# Changing an antibody Fv against an ArsR family regulator

We start with an antibody Fv that sits across a largely helical face of an ArsR family transcription regulator from Lactobacillaceae. All structures and binding effects here come from prediction, and none is measured.

Target: MENEMDHEMIVKRLAELMPPTDELSRITAIFKALGDPTRARIIYALAVSKLSVGELATGLALTQSNVSHQLTVLKQLKLVVGTRNGRNVHYQLADKHIISIFQQVAAHAEEADN

Starting Fv: VH: DVQLQESGPSLVKPSQTLSLTCSVTGDSISMFQWSWIRKFPGNRLEYMGFVNALGTPSYNPSLKSRISITRDTSKNQYYLDLNSVTTEDTATYYCANGLLEYWGQGTLVTVSA VL: DIVLTQSPATLSVTPGNSVSLSCRASQSVGQLVHWYQQKSHESPRLLIKYVKFLDSGIPSRFSGSGSGTDFTLSINSVETEDFGMYFCQQVFQRHSTFGGGTKLEIK

The two are predicted to dock like this:
Amino acid sequence: MENEMDHEMIVKRLAELMPPTDELSRITAIFKALGDPTRARIIYALAVSKLSVGELATGLALTQSNVSHQLTVLKQLKLVVGTRNGRNVHYQLADKHIISIFQQVAAHAEEADN
Amino acid sequence: DVQLQESGPSLVKPSQTLSLTCSVTGDSISMFQWSWIRKFPGNRLEYMGFVNALGTPSYNPSLKSRISITRDTSKNQYYLDLNSVTTEDTATYYCANGLLEYWGQGTLVTVSA
Amino acid sequence: DIVLTQSPATLSVTPGNSVSLSCRASQSVGQLVHWYQQKSHESPRLLIKYVKFLDSGIPSRFSGSGSGTDFTLSINSVETEDFGMYFCQQVFQRHSTFGGGTKLEIK
Repeated sequence: MENEMDHEMIVKRLAELMPPTDELSRITAIFKALGDPTRARIIYALAVSKLSVGELATGLALTQSNVSHQLTVLKQLKLVVGTRNGRNVHYQLADKHIISIFQQVAAHAEEADN
Repeated sequence: DVQLQESGPSLVKPSQTLSLTCSVTGDSISMFQWSWIRKFPGNRLEYMGFVNALGTPSYNPSLKSRISITRDTSKNQYYLDLNSVTTEDTATYYCANGLLEYWGQGTLVTVSA
Repeated sequence: DIVLTQSPATLSVTPGNSVSLSCRASQSVGQLVHWYQQKSHESPRLLIKYVKFLDSGIPSRFSGSGSGTDFTLSINSVETEDFGMYFCQQVFQRHSTFGGGTKLEIK
């Protein structure tokens, strides 16, 4: 009775703190996309400047088809946006939230090294 | 359209700190990397360093003990501080974006007693 | 540091002729080379990214080639507006370096 009541209260508290299942799925999909080394390198390059597929491919020593595929994945998750600049599409990170994620991860990684 | 503008003193005495400001319009500096470059008399260009989109600086090793590059995202400005200057630091100083596609007009800084 | 050696130091040319400017790296930089033009009293102007990609608004008479250690900027039919300094830059290292420049001047 007492142990069962304490357990029920703990479970209710945890449920109140959890995001909805569909929101959590969106969050984990973003983290999975960011965990790929090639996509991470593309994101870092786009934090330097706006870049076209050709510029990303040359700068990262990747094929244009690979870069285009990776950008499609990132765009589906709304992590990057493309805009037309003359005859080419140039890509950039979607907003400051993505930069903030990398700031927090970089800060954590530095602490772990120390 | 990104525009960059250097500002700061044109004359600095030896042993002092050279401090410059780059004002950026057309993009948020928090989204990208931003650079400082200088051109010495005699047309030699030197890449001095950058501050990345994460706010982390990286410096040319030849300057590493004397240089600081910082930013203020609320003002959309980033800064160069070069300590303990000598006459050899006399140069035209440029700010530029990460791929050096956009440059400021340049500001001549003379180090002289 | 990776040293970029540009040659010749000065190149005199009559408008209408074609020229090639050389940039040689002290070690391989792959295709991570950019080219800049700087005219008197102006800021540097990016011409070419990654050996061969012309920056926006750069005339098609400019082209680039090379890989590894040897790179070339070519100007087909030089125009009077093309005179000035030309610099190569390696972006292989985090803190890139520039070549010493080539002055293109009217013959």

Numbering runs sequentially along each chain shown. HC and LC mark the antibody's heavy and light chains, and residues without a prefix belong to the target.

The heavy chain surrounds the stretch from Ala47 to Leu51, where a target helix runs into a loop. CDR-H1 pairs backbone to backbone with Ala47 and Val48 and forms a salt bridge with Lys50. CDR-H2 reaches Ile99 and Gln103, while CDR-H3 meets Ser49 and Leu51. The light chain covers the helix from Gly54 to Gly59.

Each trial is compared with the parent, the best design so far.

## Trial 1: HC S28D and HC P57L

HC Ser28, in CDR-H1, only brushes Lys96, and HC Pro57, in CDR-H2, has no steady target contact. With aspartate and leucine in their places, the modelled interaction gets stronger, and this design becomes the parent.

HC Asp28 forms a salt bridge with Lys96. HC Leu57 stays off the target, although nearby HC Leu54 gains Tyr44. The charge pair is the likeliest explanation, but an indirect contribution from HC Leu57 remains possible.

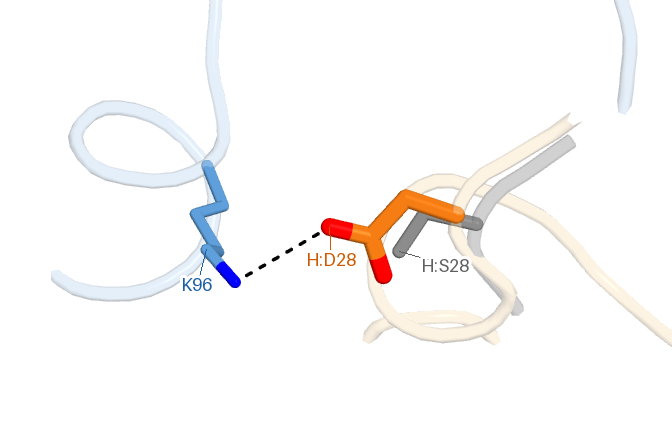
HC S28D beside Lys96, with the old side chain gray, the new one orange and target residues blue. Each close-up shows one of several predicted models, with close polar atoms joined by dashes; the text goes by what most predictions agree on, which may be fewer bonds.

## Trial 2: HC G98F and LC Q31R

HC Gly98, in CDR-H3, grazes Val48, while LC Gln31, in CDR-L1, rests on Thr58. Phenylalanine and arginine make the modelled interaction much weaker.

HC Phe98 does pack on Val48, but LC Arg31 hardly reaches Thr58. Two hydrogen bonds disappear, HC Gln33 to Ala47 and HC Glu101 to Ser49. The ring may be displacing its neighbours, though either change could be responsible.

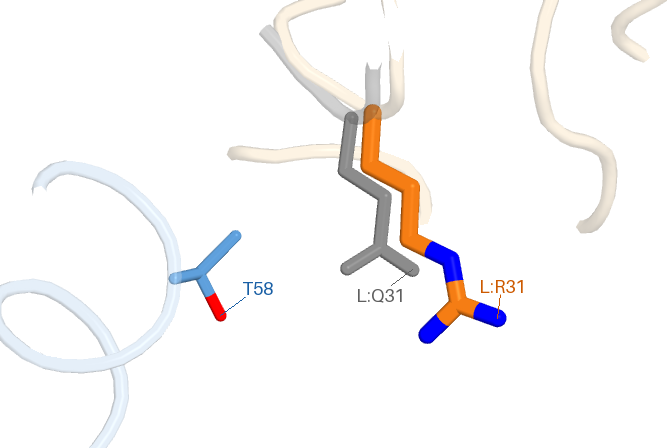
LC Q31R with Thr58.

## Trial 3: HC L54Q and HC G98L

HC Leu54 lies against Tyr44, Ile99, Phe102 and Gln103, with a backbone hydrogen bond to the last. It becomes glutamine, while HC Gly98, at the edge of Val48, becomes leucine. The modelled interaction weakens sharply.

No reliable pose emerges, so we cannot read new contacts. A polar amide plausibly suits this mostly hydrophobic patch poorly, and leucine may crowd CDR-H3.

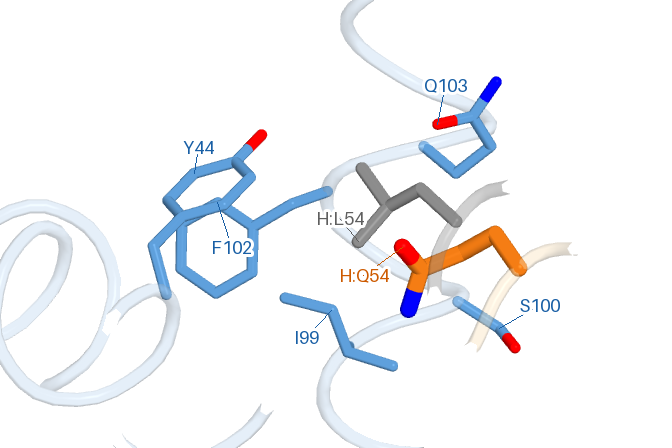
HC L54Q among Tyr44, Ile99, Ser100, Phe102 and Gln103.

## Trial 4: HC Q33A

HC Gln33 packs on Val48 and bonds through its backbone to the backbones of Ala47 and Val48. Trim it to alanine, and the modelled interaction is weaker.

Those contacts all survive, yet LC Leu32 loses Gly59. The local contacts don't explain the result; perhaps glutamine helps position the light chain.

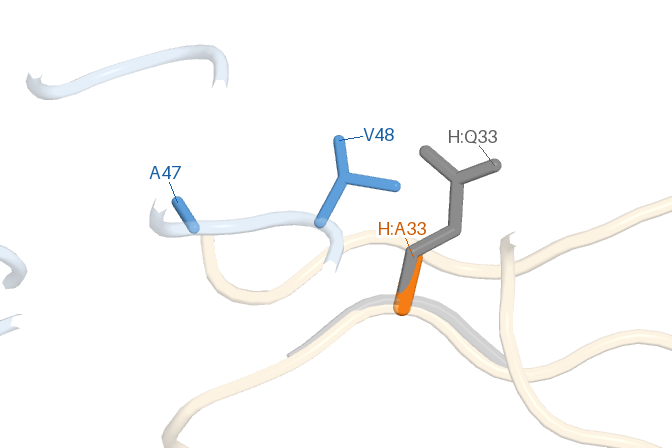
HC Q33A against Ala47 and Val48.

## Trial 5: HC F32V and HC Q33I

HC Phe32 spreads over Val48, Ser49, Lys50 and Gln92, next to the backbone bonds of HC Gln33. With valine and isoleucine here, the modelled interaction becomes far weaker.

The complex cannot be placed with confidence. Valine lacks the ring's reach, and two adjacent beta-branched residues might distort the loop.

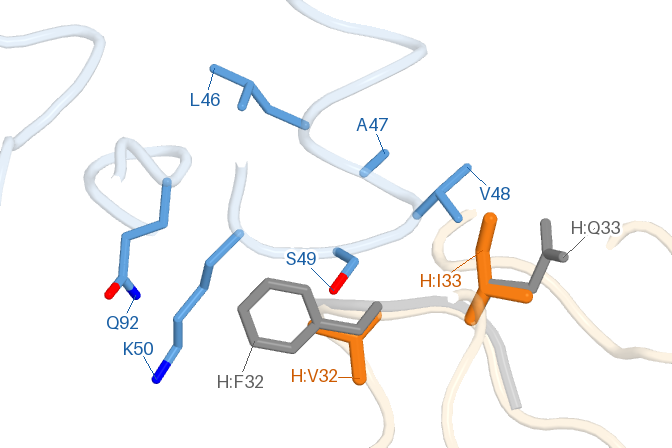
HC F32V and HC Q33I laid onto the parent's pose, near Leu46 through Lys50 and Gln92.

## Trial 6: HC L54Y and HC G98V

Tyrosine replaces HC Leu54 on the patch around Ile99 and Phe102, and valine replaces HC Gly98 beside Val48. The result is a much weaker modelled interaction.

Again there is no dependable pose. Tyrosine may be too long for the patch, but both trials at this position also remove the glycine, so we cannot tell how selective the patch is.

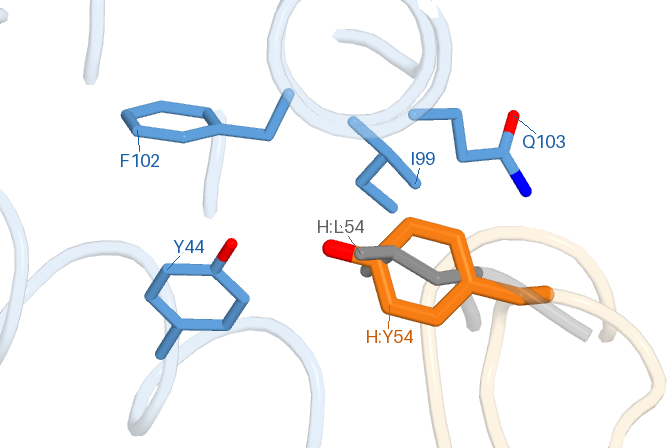
HC L54Y with Tyr44, Ile99, Phe102 and Gln103.

## Trial 7: HC G98L and LC Y50V

LC Tyr50, in CDR-L2, covers Glu55, Thr58 and Gly59. It becomes valine, and HC Gly98, just touching Val48, becomes leucine. The modelled interaction loses a great deal of strength.

The pose is uncertain. A target glycine leaves a flat spot on its helix that a ring can cover and valine probably cannot. The CDR-H3 change could equally account for the loss.

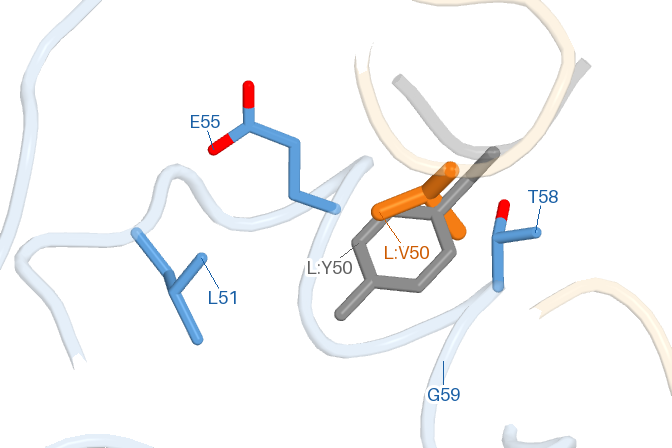
LC Y50V facing Leu51, Glu55, Thr58 and Gly59.

## Trial 8: HC A53L

HC Ala53, in CDR-H2, tucks against Ala47 and Ile99. Leucine here leaves the modelled interaction far weaker.

It touches the same two residues, but HC Phe32 loses Val48, HC Gln33 loses its backbone bond to Val48, and HC Leu54 loses Tyr44. The space seems sized for a methyl group, with extra bulk levering the neighbours away.

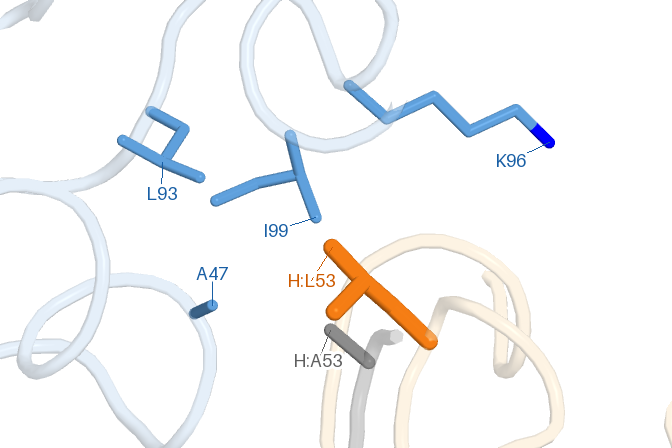
HC A53L near Ala47, Leu93, Lys96 and Ile99.

## Trial 9: HC F32Y and HC W34S

HC Phe32, lying on Val48 through Lys50 and on Gln92, gains a hydroxyl. HC Trp34, with no steady target contact, shrinks to serine. The modelled interaction strengthens, and both changes carry forward.

HC Tyr32 keeps the loop packing and hydrogen-bonds to Gln92. HC Ser34 remains off the target. HC Gln33 gives up its bond to Ala47, and HC Ala53 leaves Ile99. The hydroxyl may supply the gain, or removing tryptophan may let CDR-H1 settle differently.

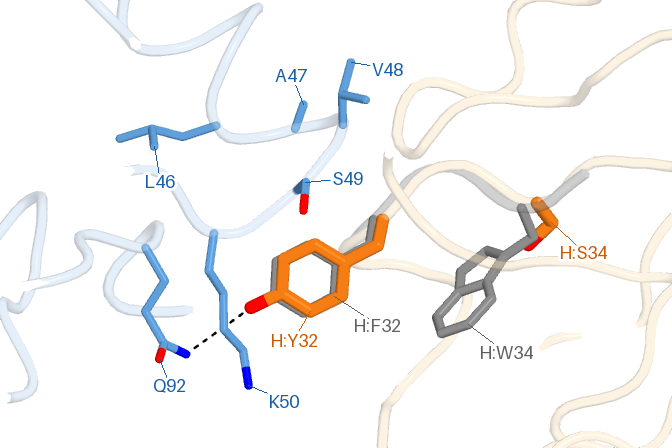
HC F32Y and HC W34S, shown with Leu46 through Lys50 and Gln92.

## Trial 10: HC Y32R and HC E101K

HC Tyr32 covers the target loop and bonds to Gln92, while HC Glu101, in CDR-H3, bonds to Ser49. Making them arginine and lysine greatly weakens the modelled interaction.

HC Arg32 still bonds to Gln92, but loses Val48 and Ser49 and sits close to positively charged Lys50. HC Lys101 finds no steady partner, and HC Leu54 loses its bond to Gln103. Repulsion and lost contacts probably add up.

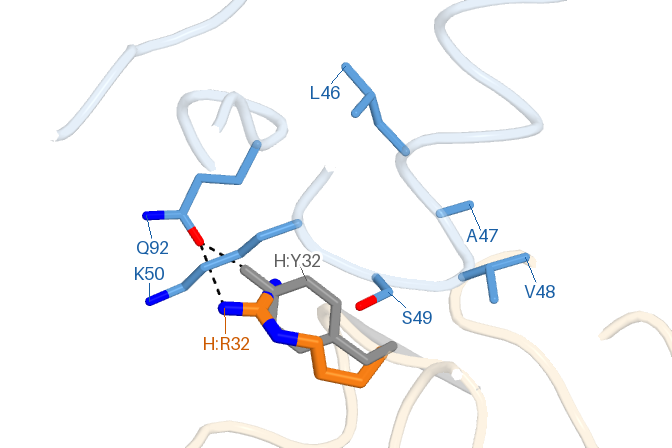
HC Y32R alongside Leu46 through Lys50 and Gln92.

## Trial 11: HC L99W

HC Leu99, in CDR-H3, rests on Ser49 and Leu51. With tryptophan, the modelled interaction gets weaker.

The indole contacts Val48 and Ser49 but misses Leu51. This suggests that leucine meeting leucine is worth more than a larger surface placed elsewhere.

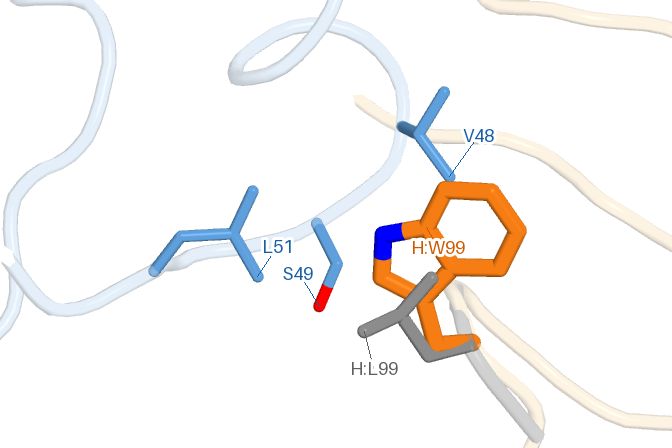
HC L99W with Val48, Ser49 and Leu51.

## Trial 12: HC M31R and HC Q33L

HC Met31 lies along Leu93, Asp95, Lys96 and Ile99, and HC Gln33 holds Val48. Substituting arginine and leucine gives a weaker modelled interaction.

HC Arg31 bonds to the Leu93 backbone but packs only on Lys96, trading a broad fit for a nearby like charge. HC Leu33 keeps the Val48 contacts. Still, alanine kept them too and fared worse than glutamine, so either change may contribute.

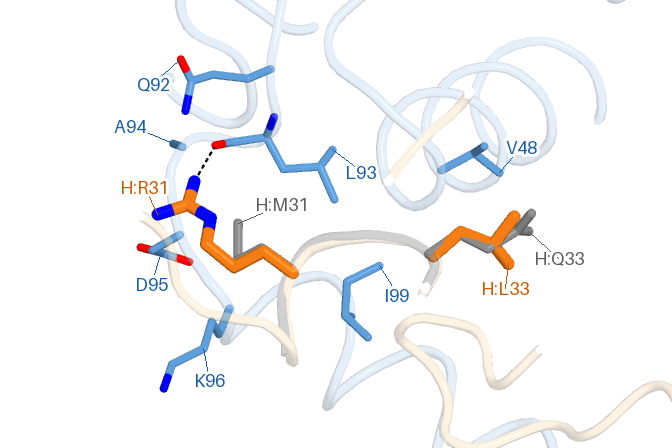
HC M31R and HC Q33L with Val48, Gln92 through Lys96, and Ile99.

## Trial 13: HC L99A and LC F53R

Alanine replaces HC Leu99 on Ser49 and Leu51, and arginine replaces LC Phe53, which sits in CDR-L2 on Gly54 and Glu55. The modelled interaction comes out far weaker.

HC Ala99 only skims Val48 and Ser49. LC Arg53 keeps the packing and bonds to the Gly54 backbone, but LC Gln31 and LC Leu32 lose Thr58 and Gly59. As with tryptophan, the missing Leu51 contact is a suspect, here alongside a looser light chain.

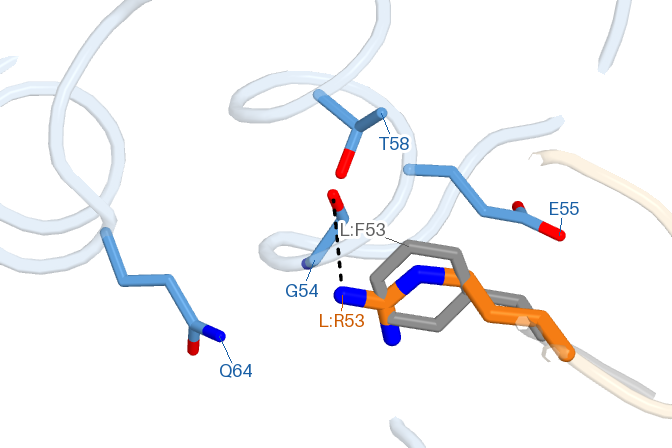
LC F53R near Gly54, Glu55, Thr58 and Gln64.

## Trial 14: HC G98D and LC F53I

HC Gly98, now brushing Val48 and Ser49, becomes aspartate, and LC Phe53, over Gly54 and Glu55, becomes isoleucine. We get a much weaker modelled interaction.

HC Asp98 presses on Ser49, and HC Glu101 loses its bond there. LC Ile53 reaches only Glu55, and CDR-L1 again lets go of Thr58 and Gly59. Aromatic, aliphatic and acidic replacements for the glycine have now all accompanied large losses. It may provide necessary room or flexibility, although it is never changed alone.

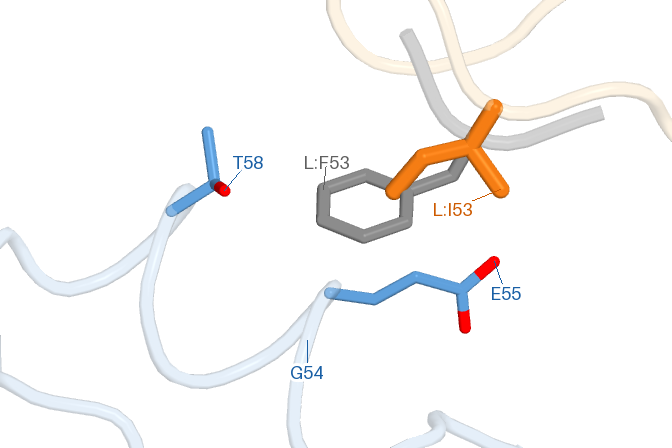
LC F53I with Gly54, Glu55 and Thr58.

## Trial 15: HC N52F

HC Asn52, in CDR-H2, makes no steady contact with the target. Put phenylalanine there, and the modelled interaction grows stronger, giving us a new parent.

The ring packs on Tyr44, Ala47 and Val48. Covering this hydrophobic helix face apparently outweighs the loss of the bond from HC Tyr32 to Gln92.

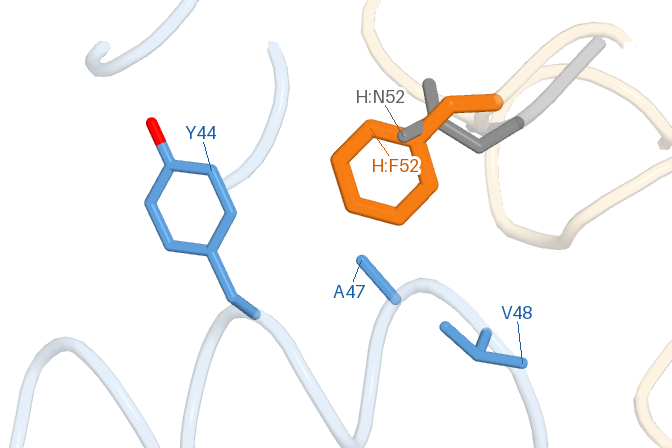
HC N52F against Tyr44, Ala47 and Val48.

## Trial 16: HC Y32R

HC Tyr32 now packs on Val48, Ser49 and Lys50. Changing it alone to arginine weakens the modelled interaction.

Arginine bonds to Gln92, and HC Leu99 picks up Val48. However, the arginine packs only on Lys50, whose salt bridge with HC Asp27 breaks. A positive charge here seems to cost more than the hydrogen bond returns.

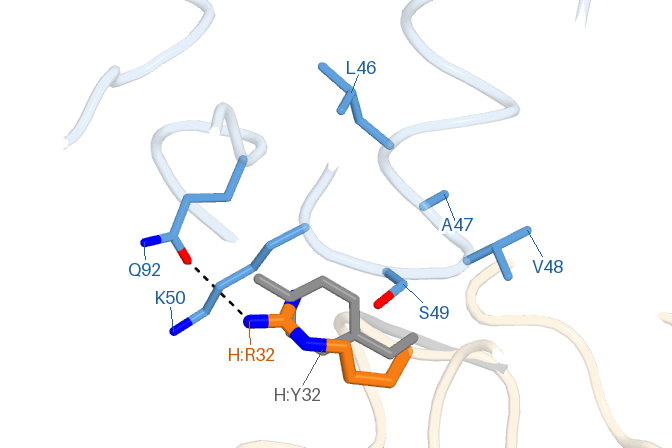
HC Y32R with Leu46 through Lys50 and Gln92.

## Trial 17: HC D28R and HC A53L

Arginine replaces HC Asp28, the partner of Lys96, and leucine replaces HC Ala53, which touches Ala47. The modelled interaction is far weaker than the parent's.

No trustworthy pose remains. Reversing the charge should turn attraction into repulsion, but leucine alone causes a large loss in trial 8, so the arginine's share is unknown.

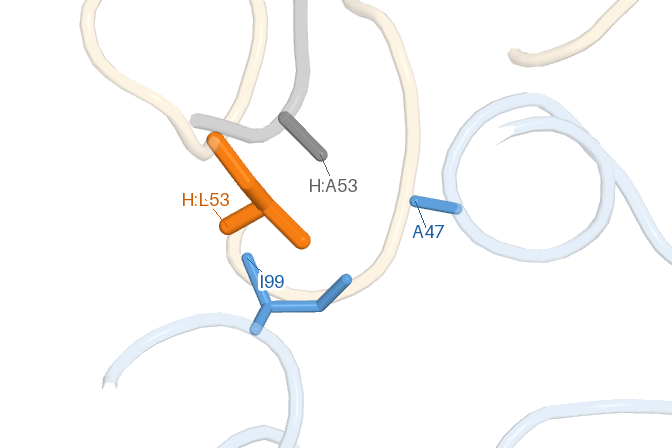
HC A53L beside Ala47 and Ile99.

## Trial 18: HC F52H and LC Y50F

HC Phe52, on Tyr44, Ala47 and Val48, becomes histidine. LC Tyr50, on Glu55, Thr58 and Gly59, becomes phenylalanine. The modelled interaction is essentially unchanged, and the parent stays.

HC His52 keeps Tyr44 and Ala47, loses Val48 and bonds to the Tyr44 backbone. LC Phe50 retains the tyrosine's packing. Elsewhere, HC Tyr32 bonds to Gln92 and HC Leu99 gains Val48, while HC Leu54 loses its Gln103 bond. Both positions appear to accept another ring, though opposing effects could be cancelling.

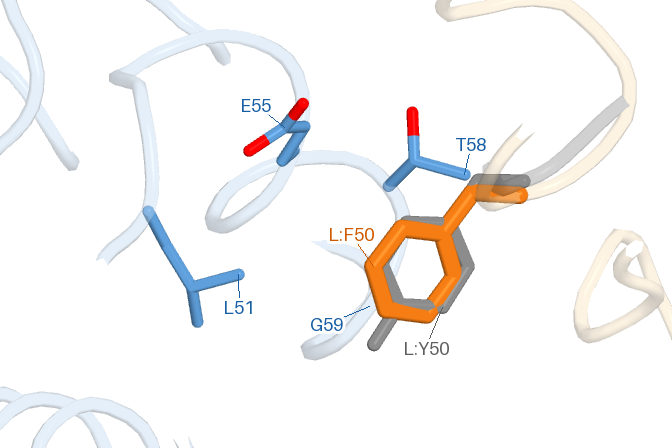
LC Y50F facing Leu51, Glu55, Thr58 and Gly59.

## The final design

The best design comes from trial 15 and carries HC S28D, F32Y, W34S, N52F and P57L, with the light chain unchanged. Its modelled interaction is far stronger than the starting design's, and its interface is predicted with confidence.

Final Fv: VH: DVQLQESGPSLVKPSQTLSLTCSVTGDDISMYQSSWIRKFPGNRLEYMGFVFALGTLSYNPSLKSRISITRDTSKNQYYLDLNSVTTEDTATYYCANGLLEYWGQGTLVTVSA VL: DIVLTQSPATLSVTPGNSVSLSCRASQSVGQLVHWYQQKSHESPRLLIKYVKFLDSGIPSRFSGSGSGTDFTLSINSVETEDFGMYFCQQVFQRHSTFGGGTKLEIK

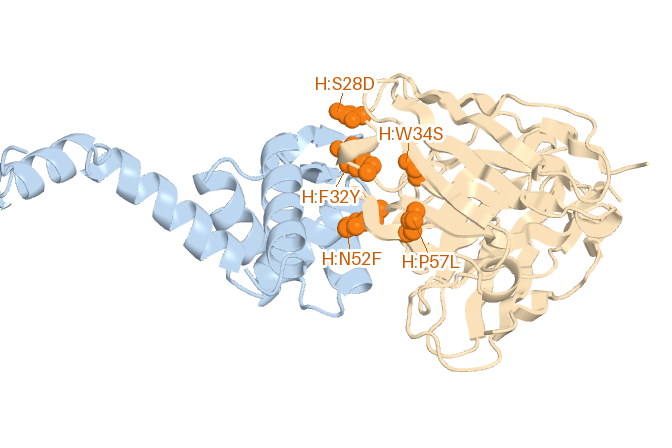
The final complex, with the target pale blue, the binder pale orange and side chains that differ from the start as orange spheres.

## What this target wants

The predictions favor hydrophobic cover around Tyr44, Ala47 and Val48: a ring at HC 52, a small alanine at HC 53, and HC Leu54 extending toward Ile99 and Phe102. Along the adjoining loop, they favor an aromatic at HC 32, HC Gln33 with its backbone paired to Val48, and HC Leu99 on Leu51.

Around that core, the best model places aspartates at HC 27 and 28 against Lys50 and Lys96, HC Met31 along Leu93, and HC Glu101 on Ser49. Rings at LC 50 and 53 cover the glycine-bearing helix, LC Lys49 pairs with Glu55, and LC Ser56 bonds to Asn85. Several of these preferences rest on paired changes or on contacts alone.

The predictions argue against positive charge in CDR-H1 near the lysines, extra bulk at HC 53 and, less directly, any side chain at HC 98. They favor new contacts that fill unused space while leaving the neighbouring packing in place.